Target, the bacterial RNA pseudouridine synthase RluA: MSLQAYNTEHVPLEILYADQDIVIVNKPYGLLSVPGVDERLQDSVVTRVAKDYEFVEAVHRLDMATSGIIVLAVSKLADSELKKQFRERETSKAYYAIVRGIVERDHQFIEQPLGCDWPLRPRQRVDYSATGKYALTECTVLERNLDNNTTLVKLTPHTGRSHQLRVHMQSLGHAILGDKFYDVEFKANPYFRLCLHAGHLGFYHPRTKEYMEFSAEPNFTLDYQIPEFVENPEN

Starting minibinder, 73 residues: SIVLKDFFKNLVKFLKKNGITEEMITIIAMYTHMFFEGMDEEDIQKFKGFTDDQFRLFIKKLQGIYIPTEEEQ

Backbone model:
């Protein structure tokens, strides 16, 4: 990873929805989901939302480098109920990514178990040993770009392991563009951001029990059109 | 974790003593945060009571993890 200071003061946080129980945000890449231990790492989605709410808890998180939708609990009811939904996999999730190379199969599952790559912590790896944990990723190709040798994919994680999408795509030989940990081409052909975006989140409202869905379009600065967002350009 | 709070505090103190800029301290703090992310408390206890020499080795390890040489790739 290149040496880069954590400087988020000019990075805005878009609020997509808010009520007495939840706040839905579109996290920019490079902003922490939750604050770190050190005083220099306090700026995060949670701490920004906490300026307007007495109670804020993260019920899930995105990697610092990943952009997209996060739901925050702003009541104790929401905290408990949403944590249950994420734990029991009652949520619907979709990510968009640009990966290196041309992905050959239009649709596939990656079912390789994952574990910590202890000598290279915090990196993760495919781990078929007893310490490996089950992981399942669904990958659908949306568009192939032969001119820049990349592929736009929709990724559906069916488990939530650390760096799961990043490691699974790397294991296919198609690392996510701009991945400082897993993109072997990064040194020779860097990109300014990790091209991974949590573009869709569905869950049941913690109080009303109505099913809710939120979508946010990625901005990877490459000329891709994602079909889901063609009819709603403001996202 | 008390051990982790003390580690960051002493790491920053070490870096300031050695004339490291605030910008670089923030970078090192971010990599340190990523290094400890998801680590269980038993393993965190191994980082208690670092000396100056241990901090130097830790920083060198961070550089190797996040900016590996071509031979290590």
């Amino acid at each position: 990873m290149s040496l880069q200071a954590y400087n988020t003061e000019h990075v805005p946080l878009e609020i997509l929805y808010a009520d007495q129980d939840i706040v839905i945000v579109n996290k920019p890449y490079g902003l922490l989901s939750v604050p770190g231990v050190d005083e220099r790492l306090q700026d995060s989605v949670v701490t920004r939302v906490a300026k307007d709410y007495e109670f804020v808890e993260a019920v899930h998180r995105l990697d610092m480098a990943t952009s997209g939708i996060i739901v925050l609990a702003v009541s104790k009811l929401a905290d408990s109920e949403l944590k249950k939904q994420f734990r029991e996999r009652e949520t619907s999730k979709a990510y968009y990514a640009i990966v290196r190379g041309i992905v050959e199969r239009d649709h596939q599952f990656i079912e390789q178990p994952l574990g910590c790559d202890w000598p290279l912590r915090p990196r993760q790896r495919v781990d078929y040993s007893a310490t490996g944990k089950y992981a399942l990723t669904e990958c659908t190709v949306l568009e192939r770009n032969l001119d820049n040798n990349t592929t736009l994919v929709k990724l559906t994680p069916h488990t939530g392991r650390s760096h799961q999408l990043r490691v699974h795509m790397q294991s296919l030989g198609h690392a996510i563009l701009g991945d400082k940990f897993y993109d072997v081409e990064f040194k020779a052909n860097p990109y300014f951001r990790l091209c991974l975006h949590a573009g869709h989140l569905g869950f049941y409202h913690p109080r009303t029990k109505e099913y809710m869905e939120f979508s946010a379009e990625p901005n990877f600065t490459l000329d891709y059109q994602i079909p889901e967002f063609v009819e709603n350009p403001e996202n | 974790s008390i051990v982790l709070k003390d580690f960051f505090k002493n790491l920053v103190k070490f870096l300031k003593k050695n004339g490291i800029t605030e910008e670089m301290i923030t970078i090192i703090a971010m990599y340190t945060h990523m290094f400890f992310e998801g680590m269980d408390e038993e393993d965190i206890q191994k980082f208690k009571g670092f000396t100056d020499d241990q901090f130097r080795l830790f920083i060198k390890k961070l550089q190797g993890i996040y900016i590996p040489t071509e031979e290590e790739q």

The site consists mostly of target loops. The binder's first two helices lie against target Val37, Asp38, Arg40 and Leu41, and its other contacts include target Leu3, Met64, Trp118, Arg121 and Phe181.

All structures and effects here are model predictions, untested by experiment. Each step makes substitutions in the template, the best binder so far, and is judged against it.

## Step 1: position 33

Problem: His33, in the binder's second helix, packs against target Leu41. What does His33Asn do?

Solution: It is predicted to improve binding and enters the template. Asn33 keeps the Leu41 contact, and binder Ile65 gains one with target Phe181. The smaller side chain may let the helix settle better, though the contacts explain little.

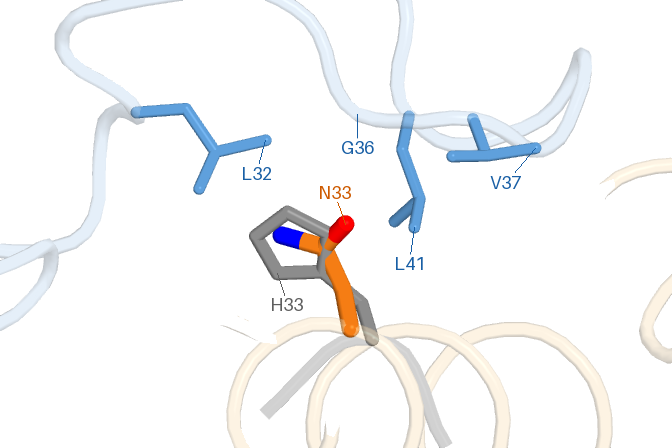
His33Asn near Leu32, Gly36, Val37 and Leu41, with the old side chain gray, the new one orange and target residues blue. In every panel, a dashed line is a polar contact in that particular model; the discussion ignores those that don't recur across predictions.

## Step 2: position 37

Problem: The backbone of binder loop residue Glu37 hydrogen-bonds to target Arg121. Does Glu37Gln matter?

Solution: The predicted effect is neutral, so the template stays. Gln37 makes the same bond, which needs no side-chain charge.

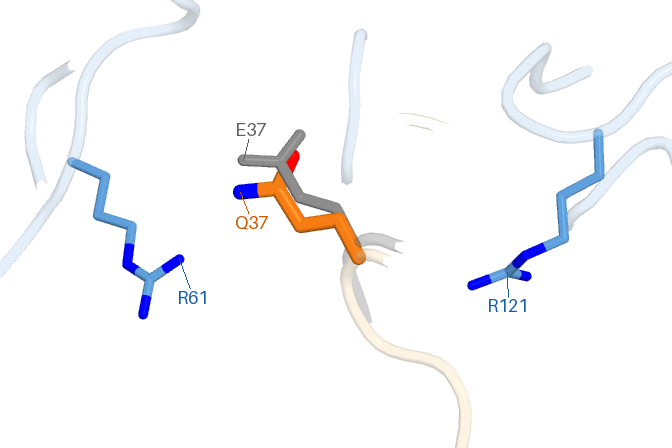
Glu37Gln with target Arg61 and Arg121.

## Step 3: positions 28 and 37

Problem: Ile28, in helix 2, grazes target Met1, while Glu37 bonds to target Arg121. How does Ile28Ser + Glu37Asn fare?

Solution: The variant is expected to be a much weaker binder and is dropped. It has no reliable pose. Serine might destabilize the helix, or asparagine might reshape the loop; the pair cannot separate these possibilities.

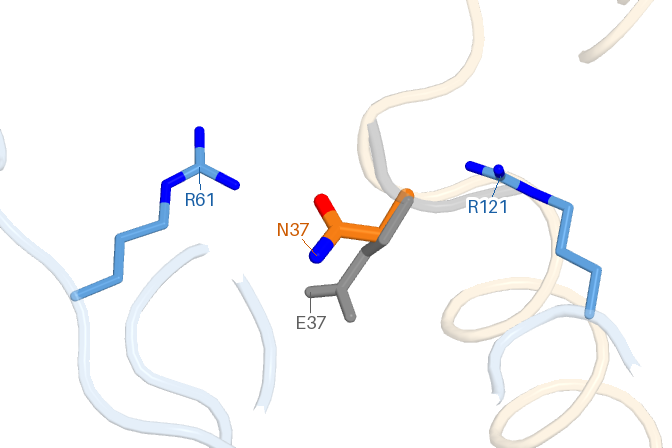
Glu37Asn laid onto the template's pose, with target Arg61 and Arg121.

## Step 4: positions 23 and 43

Problem: Glu23, in helix 2, has no steady partner, and Asp43, in helix 3, packs on target Trp118. What follows from Glu23Trp + Asp43Ser?

Solution: The predicted effect is strongly negative, and the template is unchanged. The complex cannot be modelled with confidence, so contacts cannot show whether added bulk, lost charge or something else is responsible.

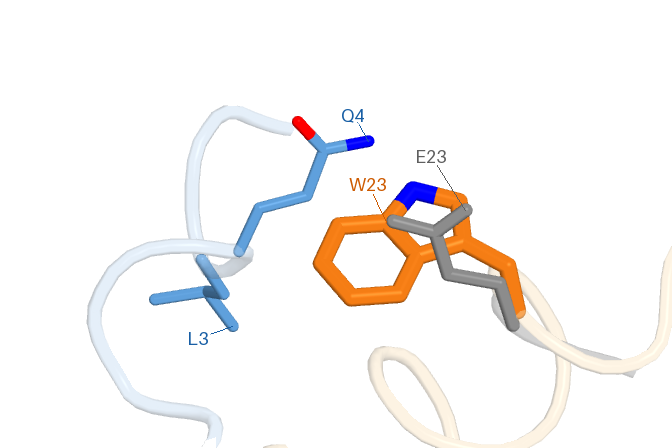
Glu23Trp laid onto the template's pose, near target Leu3 and Gln4.

## Step 5: positions 30 and 34

Problem: In helix 2, Met30 touches target Leu41 and Met64, and Met34 touches target Met64, Pro122 and Phe181. What about Met30Tyr + Met34Glu?

Solution: The pair is predicted to improve binding, and both are carried forward. Tyr30 keeps its partners and adds target Leu32, Glu34 retains only Phe181, and binder Phe8 now reaches Leu41. An aromatic ring plausibly fills this hydrophobic patch better, but neither substitution is tested alone.

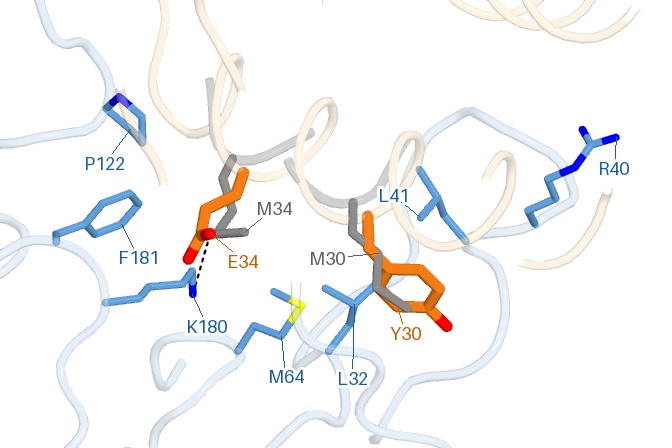
Met30Tyr + Met34Glu among target Leu32, Leu41, Met64, Pro122 and Phe181.

## Step 6: positions 29 and 33

Problem: Ala29 and Asn33, a helical turn apart, both rest on target Leu41. What is the effect of Ala29Asn + Asn33Asp?

Solution: It is predicted to impair binding severely and is discarded. No dependable pose emerges. Asparagine may crowd the site, or aspartate may sit poorly near hydrophobic Leu41 and acidic target Asp38.

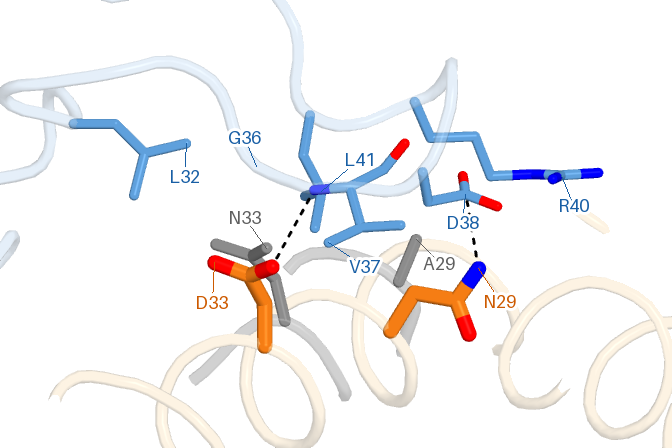
Ala29Asn + Asn33Asp near target Val37, Asp38 and Leu41.

## Step 7: positions 22 and 67

Problem: Glu22, in helix 2, forms a salt bridge with target Arg40. Ile67, in the binder's tail, packs on target Lys180, Phe186 and Lys187. How does Glu22Asp + Ile67Tyr compare?

Solution: Predicted binding is about the same, and neither is kept. The shorter Asp22 loses the bridge, while Tyr67 switches to target Met1 and hydrogen-bonds to the backbone of target Ser2. Gains and losses may cancel, or both may be minor.

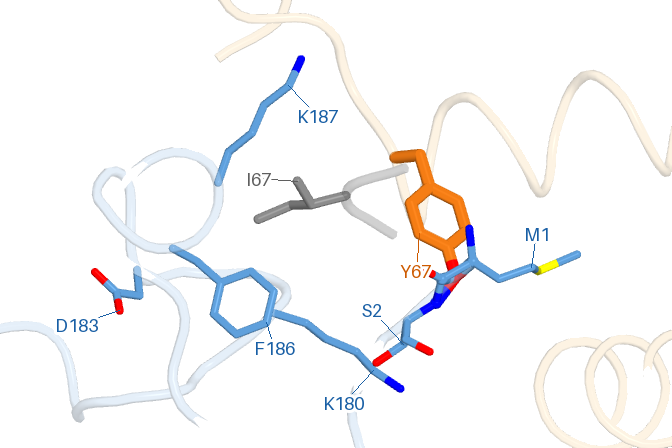
Ile67Tyr with target Met1, Ser2, Lys180, Phe186 and Lys187.

## Step 8: positions 37 and 72

Problem: In this template, Glu37 has a salt bridge to target Arg61 as well as its Arg121 bond. Glu72, in the tail, hydrogen-bonds to target Ser2. What does Glu37Ala + Glu72Asp do?

Solution: The predicted effect is negative, so the template stands. Neither new residue has a steady contact, and binder Phe35 loses its backbone bond to Arg121. Either shortened side chain could be responsible.

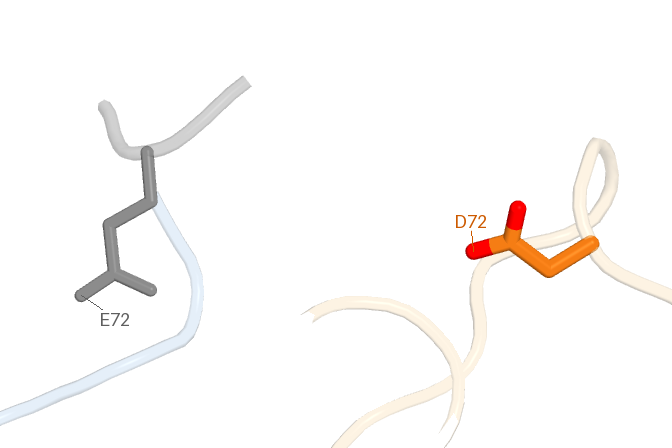
Glu72Asp, with the old binder laid onto the new pose and no target residue close enough to draw.

## Step 9: position 72

Problem: What happens with Glu72Asp alone, at the residue bonded to target Ser2?

Solution: Expected binding hardly changes, and the substitution is not adopted. Asp72 leaves Ser2 and only brushes target Arg123. The Ser2 bonds look dispensable, which points to Glu37Ala in step 8. Since glutamine is tolerated on an earlier template, a long polar side chain at 37 may matter more than charge.

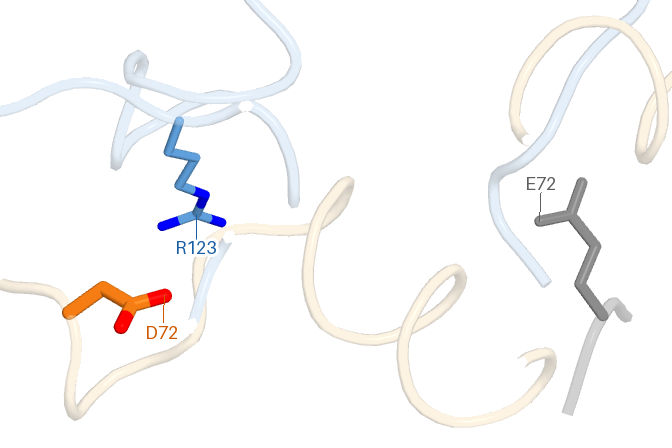
Glu72Asp near target Arg123, with the old binder laid onto the new pose.

## Step 10: position 26

Problem: Thr26, in helix 2, packs against target Arg40. How does Thr26Arg fare?

Solution: A much weaker binder is expected, and the template keeps threonine. Arg26 still touches Arg40, but binder Phe8 and Tyr30 both lose target Leu41. A long positive side chain against another probably disturbs the neighboring packing.

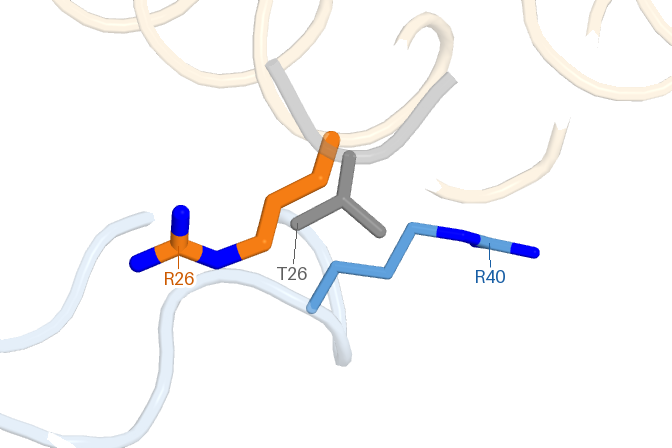
Thr26Arg beside target Arg40.

## Step 11: position 71

Problem: Glu71, in the tail, has no lasting target contact. Does Glu71Asp make a difference?

Solution: No real change is predicted, and the template remains. Asp71 is equally unengaged, while binder Glu72 trades packing on target Ser2 for a salt bridge with target Arg123. The tail seems to rearrange at little cost.

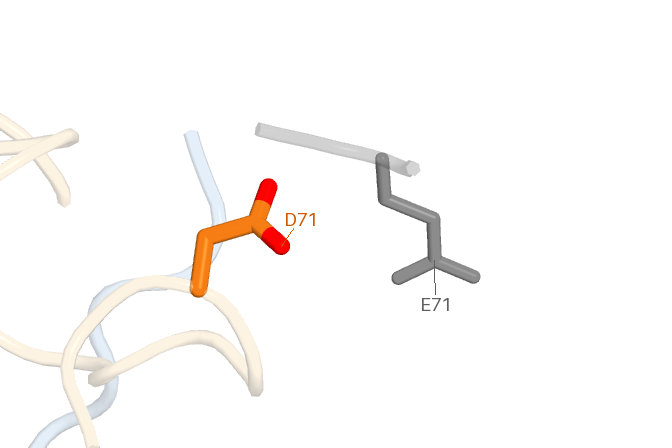
Glu71Asp, with the old binder laid onto the new pose and no target residue within drawing range.

## Step 12: position 8

Problem: Phe8, in helix 1, covers target Val37, Asp38 and Leu41. What is the effect of Phe8Met?

Solution: It is predicted to impair binding, so phenylalanine stays. Met8 reaches only Val37. A narrow, flexible chain apparently cannot span the surface that the ring covers.

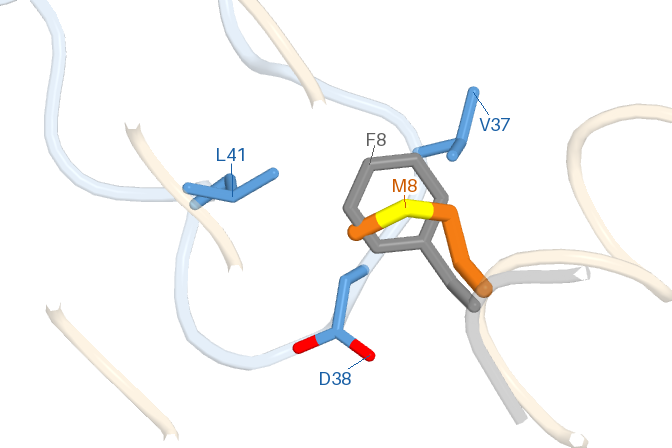
Phe8Met with target Val37, Asp38 and Leu41.

## Step 13: positions 12 and 69

Problem: Val12, in helix 1, packs on target Arg40, and Thr69, in the tail, has no steady partner. What about Val12Thr + Thr69Ser?

Solution: The predicted effect is negligible, and neither is retained. Thr12 just skims Arg40, and Ser69 skims target Lys187. Both changes are modest in size and probably peripheral.

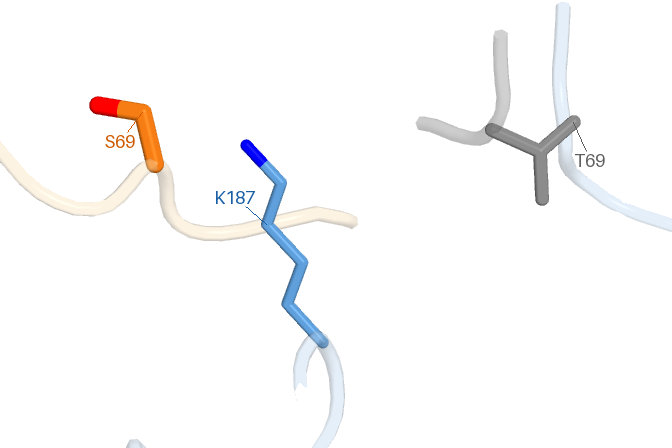
Thr69Ser near target Lys187, with the old binder laid onto the new pose.

## Step 14: position 28

Problem: Ile28 now makes only glancing contact with target Leu3. What follows from Ile28Arg?

Solution: The predicted effect is strongly negative, and isoleucine stays. Arg28 finds no steady partner, the pose shifts, and binder Phe8, Val12 and Asp43 lose target Leu41, Arg40 and Trp118, respectively. Ile28 may support the binder's own fold, which would also fit the serine variant in step 3.

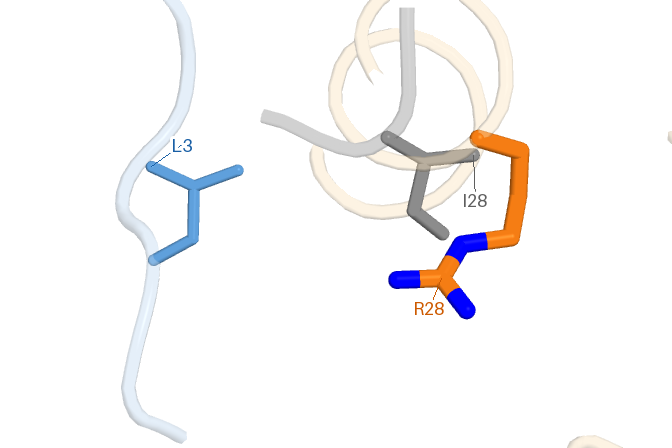
Ile28Arg near target Leu3.

## Step 15: positions 34 and 61

Problem: Glu34 packs on target Phe181, and binder Lys61, in helix 4, hydrogen-bonds to the backbone of target Pro119. How does Glu34Arg + Lys61Arg compare?

Solution: The pair is predicted to impair binding greatly and is set aside. Arg34 hydrogen-bonds to target His163, but the new Arg61 scarcely reaches Pro119, and binder Phe8 and Tyr30 lose target Leu41. Charge reversal in an arginine-rich site and the lost Pro119 bond are both plausible causes.

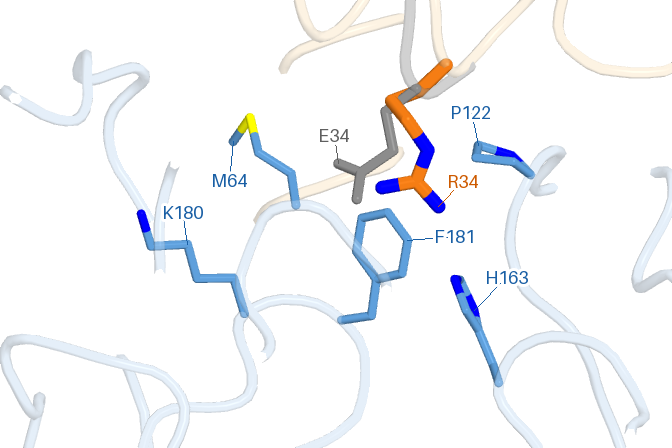
Glu34Arg among target Met64, Pro122, His163, Lys180 and Phe181.

## Step 16: positions 32 and 57

Problem: Neither Thr32, in helix 2, nor Leu57, in helix 4, touches the target steadily. What does Thr32Val + Leu57Asp do?

Solution: The variant is expected to be a stronger binder and becomes the template. Val32 has no steady contact and Asp57 only grazes target Trp118, but the pose shifts. Binder Glu34 gains a salt bridge with target Arg166 and a backbone bond to target His163. Binder Phe35 gains target Cys116, while it and Glu37 release target Arg121. The effect seems indirect, perhaps through helix packing, and cannot be assigned to either substitution.

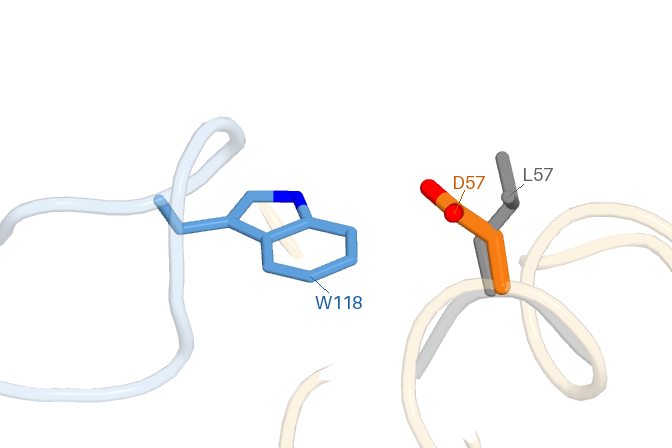
Leu57Asp near target Trp118, with the old binder laid onto the new pose.

## Step 17: position 58

Problem: Phe58, in helix 4, packs on target Trp118 and Pro122. What is the effect of Phe58Met?

Solution: Predicted binding is essentially unchanged, so the template keeps phenylalanine. Met58 holds both contacts, and binder Asp57 now packs on Trp118. Hydrophobic bulk seems sufficient here.

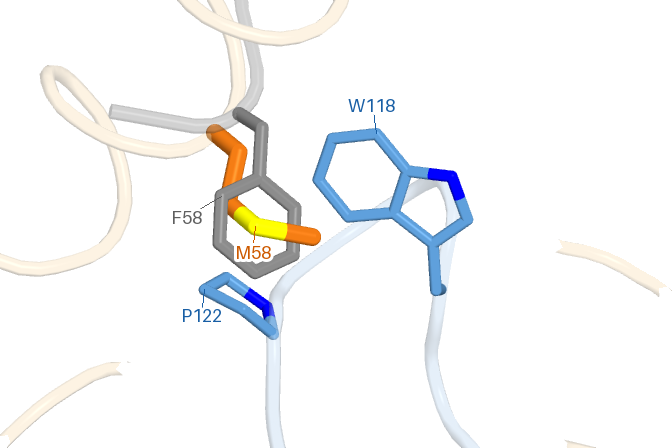
Phe58Met against target Trp118 and Pro122.

## The resulting design

The best design comes from step 16 and carries Met30Tyr + Thr32Val + His33Asn + Met34Glu + Leu57Asp. It is expected to be a much stronger binder than the starting sequence, and its interface is modelled with confidence.

Final sequence: SIVLKDFFKNLVKFLKKNGITEEMITIIAYYVNEFFEGMDEEDIQKFKGFTDDQFRDFIKKLQGIYIPTEEEQ

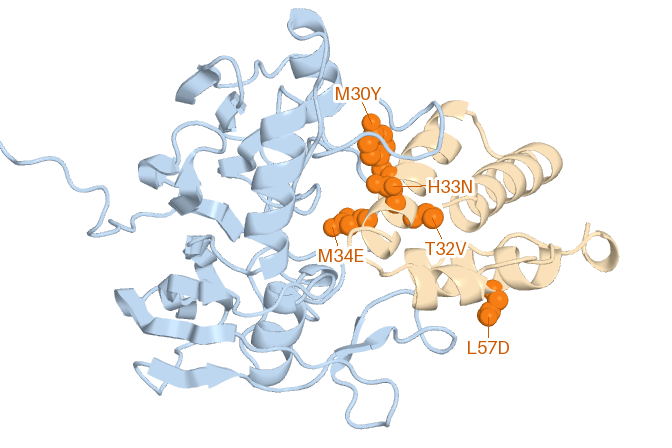
The final complex, with the target pale blue, the binder pale orange and side chains that differ from the start as orange spheres.

## What this target wants

The predictions favor close packing around target Leu32, Val37, Leu41 and Met64, with aromatic rings at binder positions 8 and 30 and a compact, neutral asparagine at 33. A second patch, target Trp118, Pro122 and Phe181, is covered by binder Phe35, Phe47, Phe50, Phe58 and Leu62; at 58, methionine also serves.

Among polar contacts, the models favor Glu34 paired with target Arg166, a long polar residue at 37, and Lys61 bonded to the backbone of target Pro119, although the evidence comes largely from paired substitutions. Binder Asp40 and Glu42 add salt bridges to target Lys133. The tail tolerates the conservative changes tried.

The predictions argue against arginine at binder position 26, facing target Arg40, and against replacing Ile28 with a charged residue. Variants with added polarity at 29 and 33, or with arginine at 34 and 61, also fare badly. Above all, the models favor preserving the packing on target Leu41, which erodes in several designs predicted to bind more weakly.